Side-chain changes in a nanobody against a Duganella plasmid maintenance killer protein

The starting design is a 114-residue nanobody modelled against a mostly helical surface of the Duganella plasmid maintenance system killer protein. Both the structures and the outcomes given here come from computation, not measurement. Residues are numbered sequentially along each chain, not by an antibody scheme.

Target sequence: MSFQAKEIRHKGLQRFWNSAGKDTSGISASKAKVTRAILVHLHTARSLDDLRGGLGVSKNFKQLSGHACRYSIEVNANWRITFDCADPHSGELTNIDLEDLHRRGGAKRH

Starting nanobody: QVQLVESGGGLVQAEGSLRLSCLVSGDIFSYSVLGWYRQAPGKQREFVARISSGGNTFYADSVRGRFTISKDNSKKTLYLQMGSLQPEDTAVYYCRLFDFPDYWGQGTQVTVSS

Predicted complex (target, then binder):
Amino acid sequence: MSFQAKEIRHKGLQRFWNSAGKDTSGISASKAKVTRAILVHLHTARSLDDLRGGLGVSKNFKQLSGHACRYSIEVNANWRITFDCADPHSGELTNIDLEDLHRRGGAKRH
Amino acid sequence: QVQLVESGGGLVQAEGSLRLSCLVSGDIFSYSVLGWYRQAPGKQREFVARISSGGNTFYADSVRGRFTISKDNSKKTLYLQMGSLQPEDTAVYYCRLFDFPDYWGQGTQVTVSS
Repeated sequence: MSFQAKEIRHKGLQRFWNSAGKDTSGISASKAKVTRAILVHLHTARSLDDLRGGLGVSKNFKQLSGHACRYSIEVNANWRITFDCADPHSGELTNIDLEDLHRRGGAKRH
Repeated sequence: QVQLVESGGGLVQAEGSLRLSCLVSGDIFSYSVLGWYRQAPGKQREFVARISSGGNTFYADSVRGRFTISKDNSKKTLYLQMGSLQPEDTAVYYCRLFDFPDYWGQGTQVTVSS
């Protein structure tokens, strides 16, 4: 699996990637270690199954409800890195985002 | 700063075994994708094996079944158990911590005699 920087839709996350992790202004510094690790795993995994097994169960890797090929990985209790993967065996990842999938009051999710 | 230090290389007879170690300084070891690469004289550095933070492994075809990558998070140490060694396994072996940019060790020499 791989991705291009242009597929990172969250501007702060894209700056974080393009700056080699030096610019954390668009993500919190407390999330930087976990965010870096997730991005490296997205860039190095051989398949979705490899990504799921390689992250471990604590990262809460799941397919988003109502989406055929969109997935999430937990950064912390409220925040997820999300992405599309059309080919689970070797495809490029697209539409990479940093999202709050859990909010009080029933905020919508992708 | 993150530094990687390989050890355990040496001279060994064909069909022998060696275990390489890579000590990683810094707090990011348990979160990291880690790997081994090797470079024989006159050749490009080539992939050997990789282990994810959660323990998934992947091997180059030339070493699959003979080499085992593993790690110990408490010791911040990456291992490569090399068995059934052949002269073509002779190379400098480097550990890698995958990041952007990557961290590399300085290497340890493995020499397999016939």

In CDR1, Val33 rests on target Val40 and His41. CDR2 hydrogen-bonds to target His41, Thr44, Asp50 and Gly54. In CDR3, Asp99 forms a salt bridge with target Arg36, and Phe100 lies against target Trp17, Ala20, Arg36 and Val40. Each candidate modifies the best nanobody so far, called the reference, and is compared with it.

The first candidate combines Y31L and F58E. Tyr31 grazes target Ala37 and His41, while Phe58 rests on target Arg46. The modelled interface improves, and both changes are kept. Leu31 settles against target Lys33, and Glu58 adds a salt bridge to target Arg46; either could be responsible.

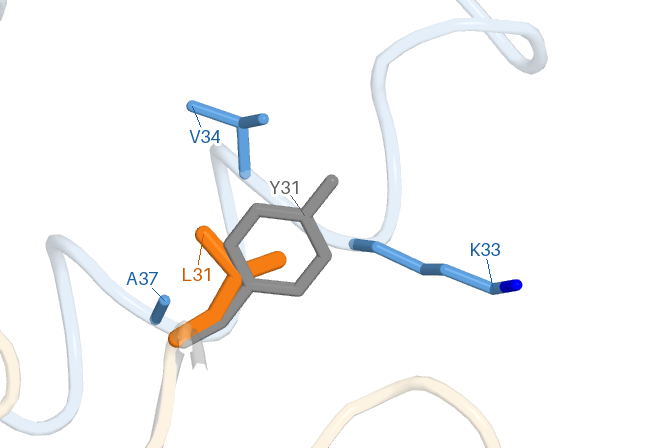
Y31L near target Lys33, Val34 and Ala37, with the old side chain gray, the new one orange and target residues blue. In every panel, a dashed line is a polar contact in that particular model; some don't hold up in repeat predictions, and the text doesn't count them.

D27A, G54A and the reversion E58F follow. Asp27 and Glu58 form salt bridges with target Lys33 and Arg46, respectively, and binder Gly54 makes a backbone hydrogen bond with target Gly54. The combination is expected to help and becomes the reference. Both salt bridges vanish, but Ala54 keeps the backbone bond and adds contact with target Gly54. That snugger fit may outweigh the lost charge pairs.

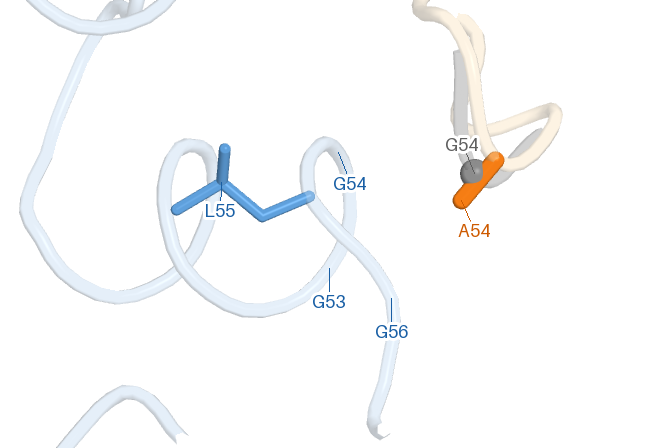
G54A beside target Gly53, Gly54, Leu55 and Gly56.

I28T and F58L shrink the side chains lying on target Lys33 and Arg46, respectively. The modelled interface improves, so both carry forward. Thr28 only brushes target Lys33, which Leu31 now contacts, and Leu58 stays on target Arg46. Phe100 also reaches target Gly21, while several CDR2 hydrogen bonds disappear. Better nonpolar seating is a possible explanation.

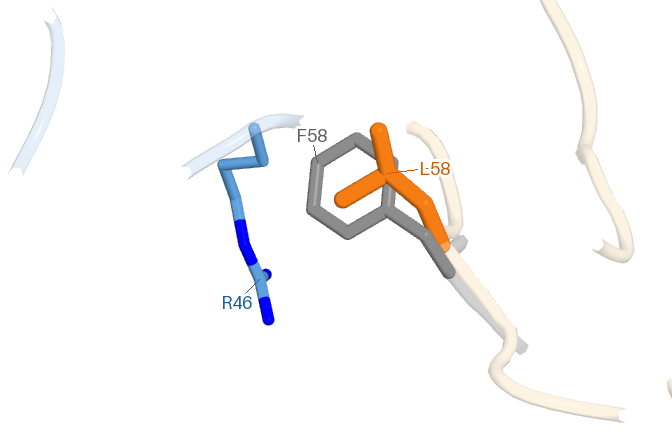
F58L beside target Arg46.

The next candidate carries N56Y, F98L and F100Y. Asn56 hydrogen-bonds to target Asp50, Phe98 touches target Thr44, and Phe100 covers the patch around target Trp17. These changes are expected to hurt greatly and are dropped. Tyr56 loses the hydrogen bond, Leu98 retains its contact, and Tyr100 keeps only target Trp17 and a backbone bond to target Arg36. Its hydroxyl may fit this largely nonpolar patch poorly.

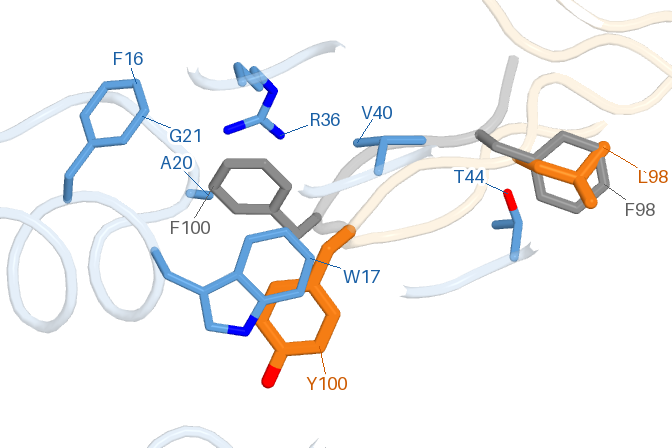
F100Y and F98L with target Trp17, Ala20, Arg36, Val40 and Thr44.

L31T and L58Q put polar residues in place of leucines touching target Lys33 and Ala37, and target Arg46, respectively. The modelled interface deteriorates sharply, and the reference stands. Gln58 still meets target Arg46, but Thr31 slips off target Lys33, and Arg50 loses the salt bridge it makes with target Asp50 in the reference. Threonine may be too short here.

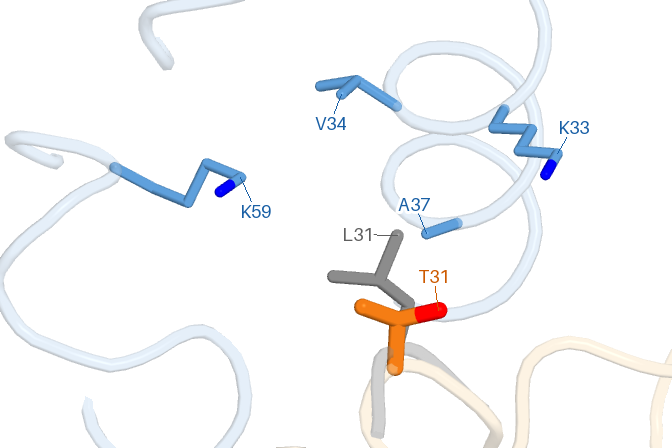
L31T near target Lys33, Val34 and Ala37.

R50S removes that bridging arginine, while P101F replaces a proline at the edge of target Ala20. The pair is expected to hurt badly and is discarded. Ser50 finds no stable partner, Phe101 gains nothing, and the nanobody shifts, breaking the backbone bonds from Ser53 and Ala54. Arg50 may anchor CDR2, though losing proline's rigidity could also matter.

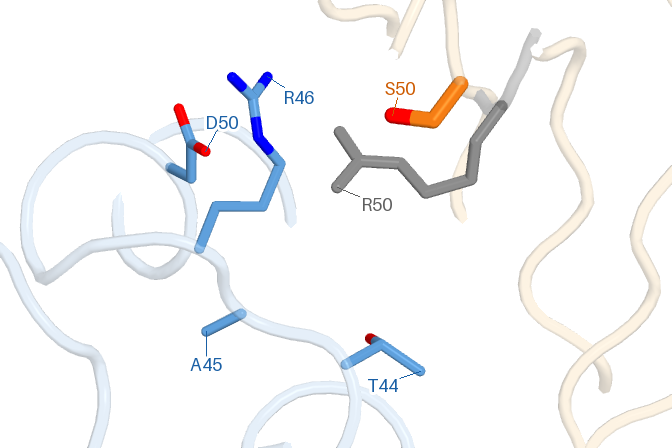
R50S near target Thr44, Arg46 and Asp50.

V33Y, D99M and F100I alter the residues meeting target Val40 and His41, target Arg36, and the target Trp17 patch, respectively. The modelled interface deteriorates severely, and none is retained. No reliable placement emerges, so new contacts cannot be read. Crowding at position 33, a missing charge or a missing ring could each contribute.

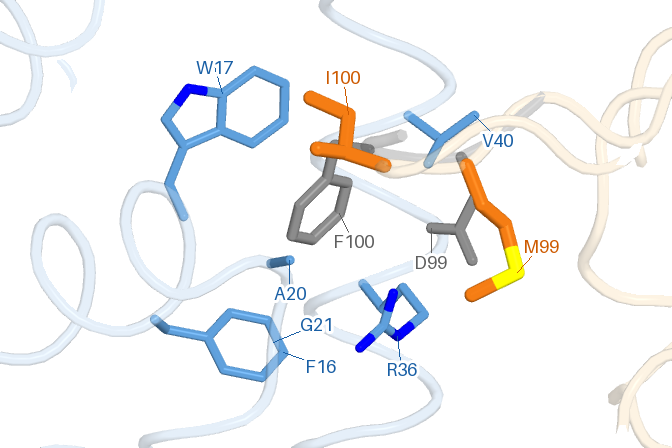
F100I and D99M, overlaid on the reference pose, near target Trp17, Arg36 and Val40.

F98L and D99N change the contact with target Thr44 and the salt bridge to target Arg36. They are expected to hurt considerably, leaving the reference in place. Leu98 still touches target Thr44 and Asn99 hydrogen-bonds to target Arg36, while Phe100 loses target Gly21. A neutral amide is probably a poor substitute for the carboxylate, although the smaller Leu98 may share the blame.

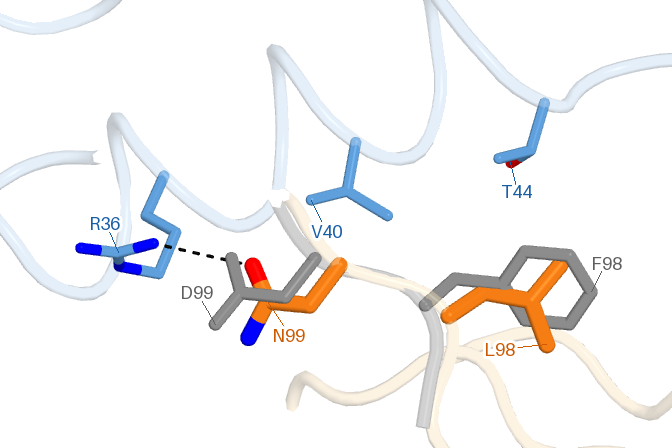
D99N and F98L with target Arg36, Val40 and Thr44.

L31D and F100H replace the hydrophobic residues on target Lys33 and Ala37 and on the target Trp17 patch. A steep deterioration of the modelled interface rules them out. Asp31 forms no salt bridge with target Lys33, and His100 contacts only target Trp17. Both sites appear to prefer nonpolar surface.

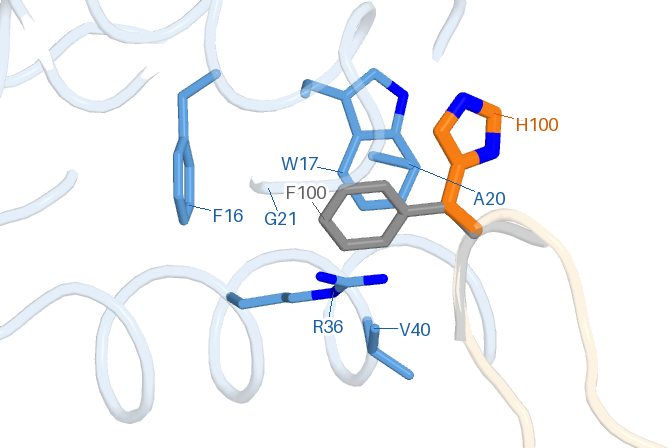
F100H near target Trp17, Ala20, Gly21, Arg36 and Val40.

With S52V and N56D, the candidate alters a serine against target Gly54 and the asparagine bonded to target Asp50. This is expected to hurt substantially, and neither change stays. Val52 keeps its contact, but Asp56 loses the hydrogen bond, and Arg50 sits near the like-charged target Arg46. Aspartate lacks the amide's hydrogen donor and probably repels target Asp50.

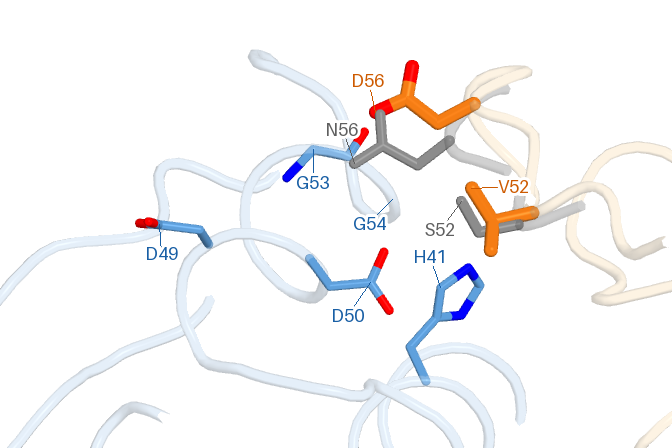
N56D and S52V near target Asp50, Gly53 and Gly54.

R50Q and N56Y replace the residues that salt-bridge and hydrogen-bond to target Asp50. The modelled interface deteriorates, and the reference is unchanged. Tyr56 here does hydrogen-bond to target Asp50 and spreads over target Gly53 and Gly54, but Gln50 merely skims target Thr44. The added contacts seemingly cannot repay the lost salt bridge.

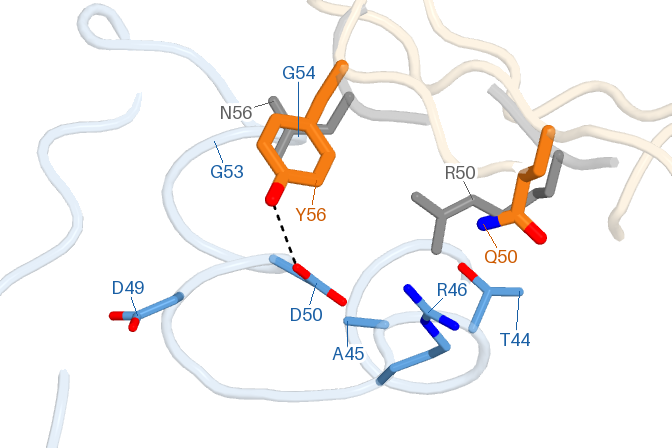
N56Y and R50Q near target Thr44, Asp50, Gly53 and Gly54.

S53K and D99F affect a serine whose backbone bonds to target His41 and the aspartate paired with target Arg36. They are expected to hurt severely and are set aside. The model cannot place this nanobody with confidence. Phenylalanine cannot supply the charge pair, and lysine may be too long for its site.

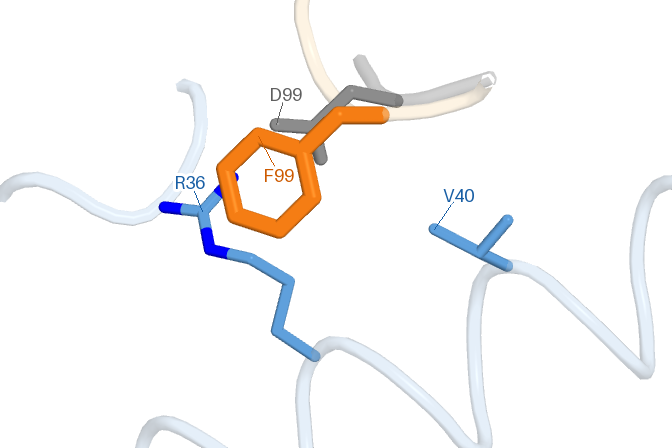
D99F, overlaid on the reference pose, near target Arg36 and Val40.

T28D and S52E introduce acids where threonine brushes target Lys33 and serine touches target Gly54. The modelled interface deteriorates markedly, so both are dropped. Asp28 remains peripheral, while Glu52 lies close to target Asp50, and Asn56 loses its bond to that residue. Repulsion between carboxylates is a likely cause.

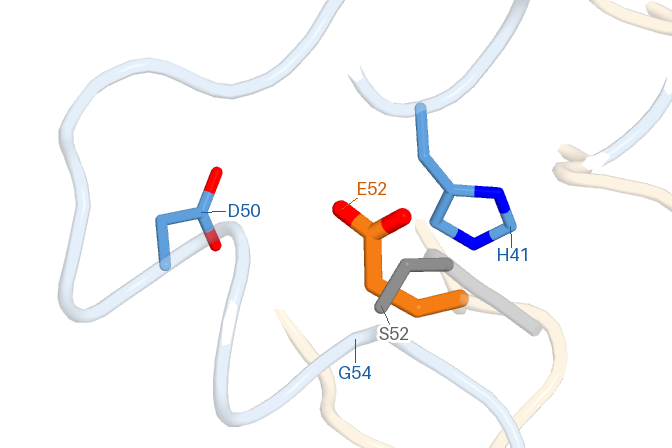
S52E near target His41, Asp50 and Gly54.

L31Q, A54R and L58M change the contacts with target Lys33 and Ala37, target Gly54, and target Arg46, respectively. Together they are expected to hurt heavily, and the reference holds. The binding position becomes uncertain, leaving no contacts to interpret. Arginine may be too bulky so near the target backbone.

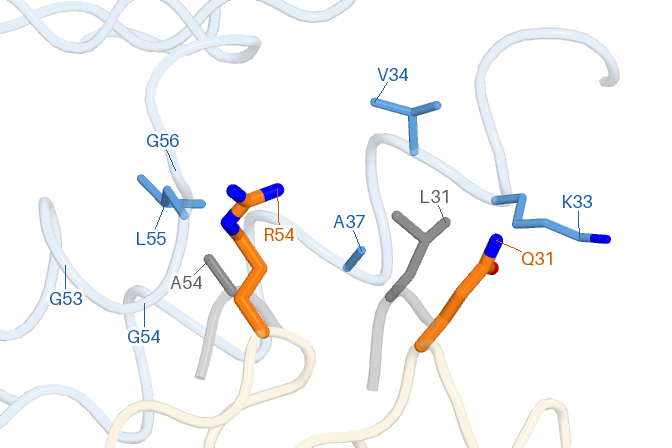
A54R and L31Q near target Lys33, Ala37, Gly53 and Gly54.

Another candidate joins L31N, S52G and F98L, at residues touching target Lys33 and Ala37, target Gly54, and target Thr44, respectively. Its modelled interface deteriorates drastically, and it is not kept. No dependable arrangement is found. Each change removes nonpolar surface or bulk, which may cumulatively loosen the fit.

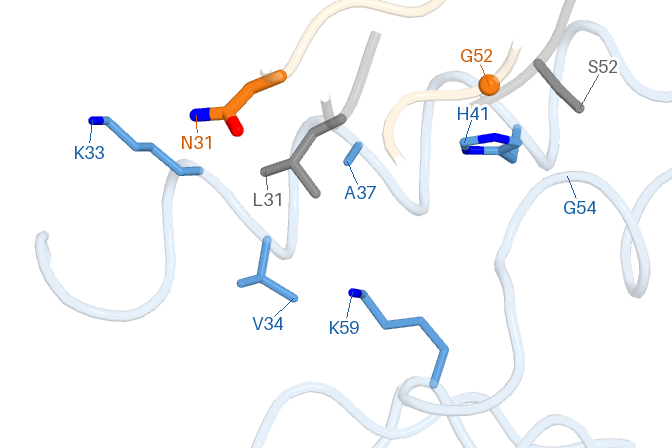
L31N and S52G near target Lys33, Ala37, His41 and Gly54.

L31Y and A54S restore the original tyrosine by target Lys33 and Ala37 and add a hydroxyl against target Gly54. The pair is expected to hurt greatly and is discarded. Tyr31 also reaches target Val34, and Ser54 hydrogen-bonds to the backbone of target Gly53 and Gly54, while Phe100 loses target Gly21. These mostly richer contacts do not explain the result.

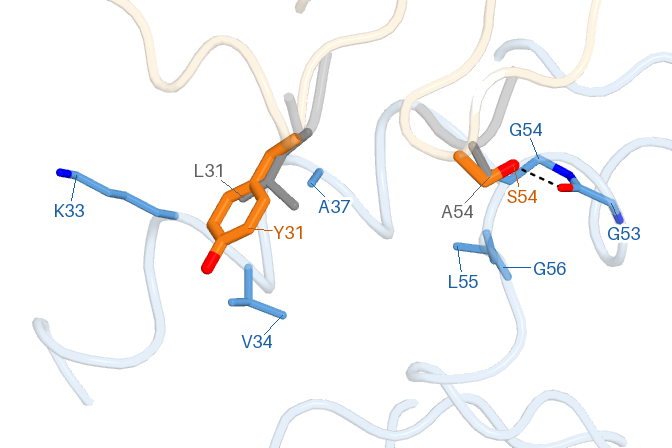
L31Y and A54S near target Lys33, Val34, Ala37, Gly53 and Gly54.

L31F, S52T and N56H enlarge the residues on target Lys33 and Ala37, target Gly54, and target Asp50, respectively. The modelled interface deteriorates, and the reference remains. Phe31 adds target Val34, Thr52 hydrogen-bonds to target Gly54, and His56 preserves the bond to target Asp50. Again, the contacts offer no clear reason.

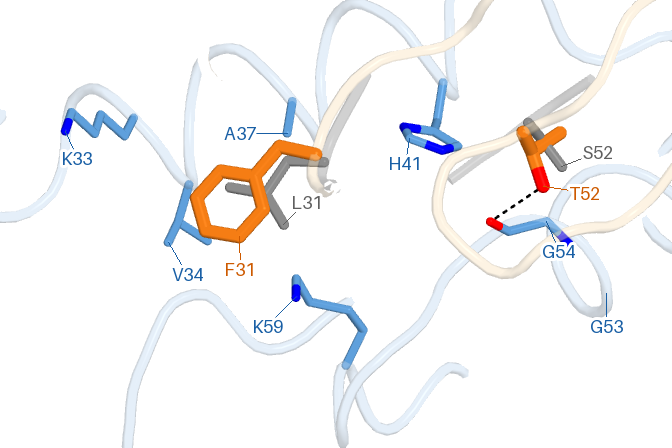
L31F and S52T near target Lys33, Val34, Ala37 and Gly54.

The best design overall is the third candidate, which differs from the start by D27A, I28T, Y31L, G54A and F58L. Its modelled interface is confident and greatly improved over the starting one.

Final nanobody: QVQLVESGGGLVQAEGSLRLSCLVSGATFSLSVLGWYRQAPGKQREFVARISSAGNTLYADSVRGRFTISKDNSKKTLYLQMGSLQPEDTAVYYCRLFDFPDYWGQGTQVTVSS

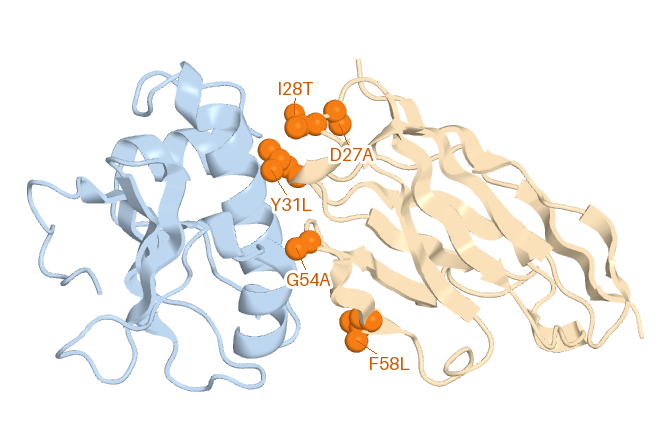
The final complex, with the target pale blue, the nanobody pale orange and side chains that differ from the start as orange spheres.

Because changes always came in groups, individual preferences are inferences. The predictions favor nonpolar contact through Phe100 on the target Trp17 patch, Val33 on target Val40 and His41, Phe98 on target Thr44, Leu31 on target Lys33 and Ala37, and Leu58 on target Arg46. They favor an acid at binder position 99 for target Arg36, and Arg50 with the hydrogen donor Asn56 for target Asp50. Small residues at binder positions 52 to 54 appear to suit the close approach to target His41 and Gly54, whereas salt bridges from positions 27 and 58 seem dispensable. The predictions disfavor acids near target Asp50, polar replacements for Leu31 or Phe100, and long side chains at positions 52 to 54. Extra hydrogen bonds alone do not signal a better modelled interface.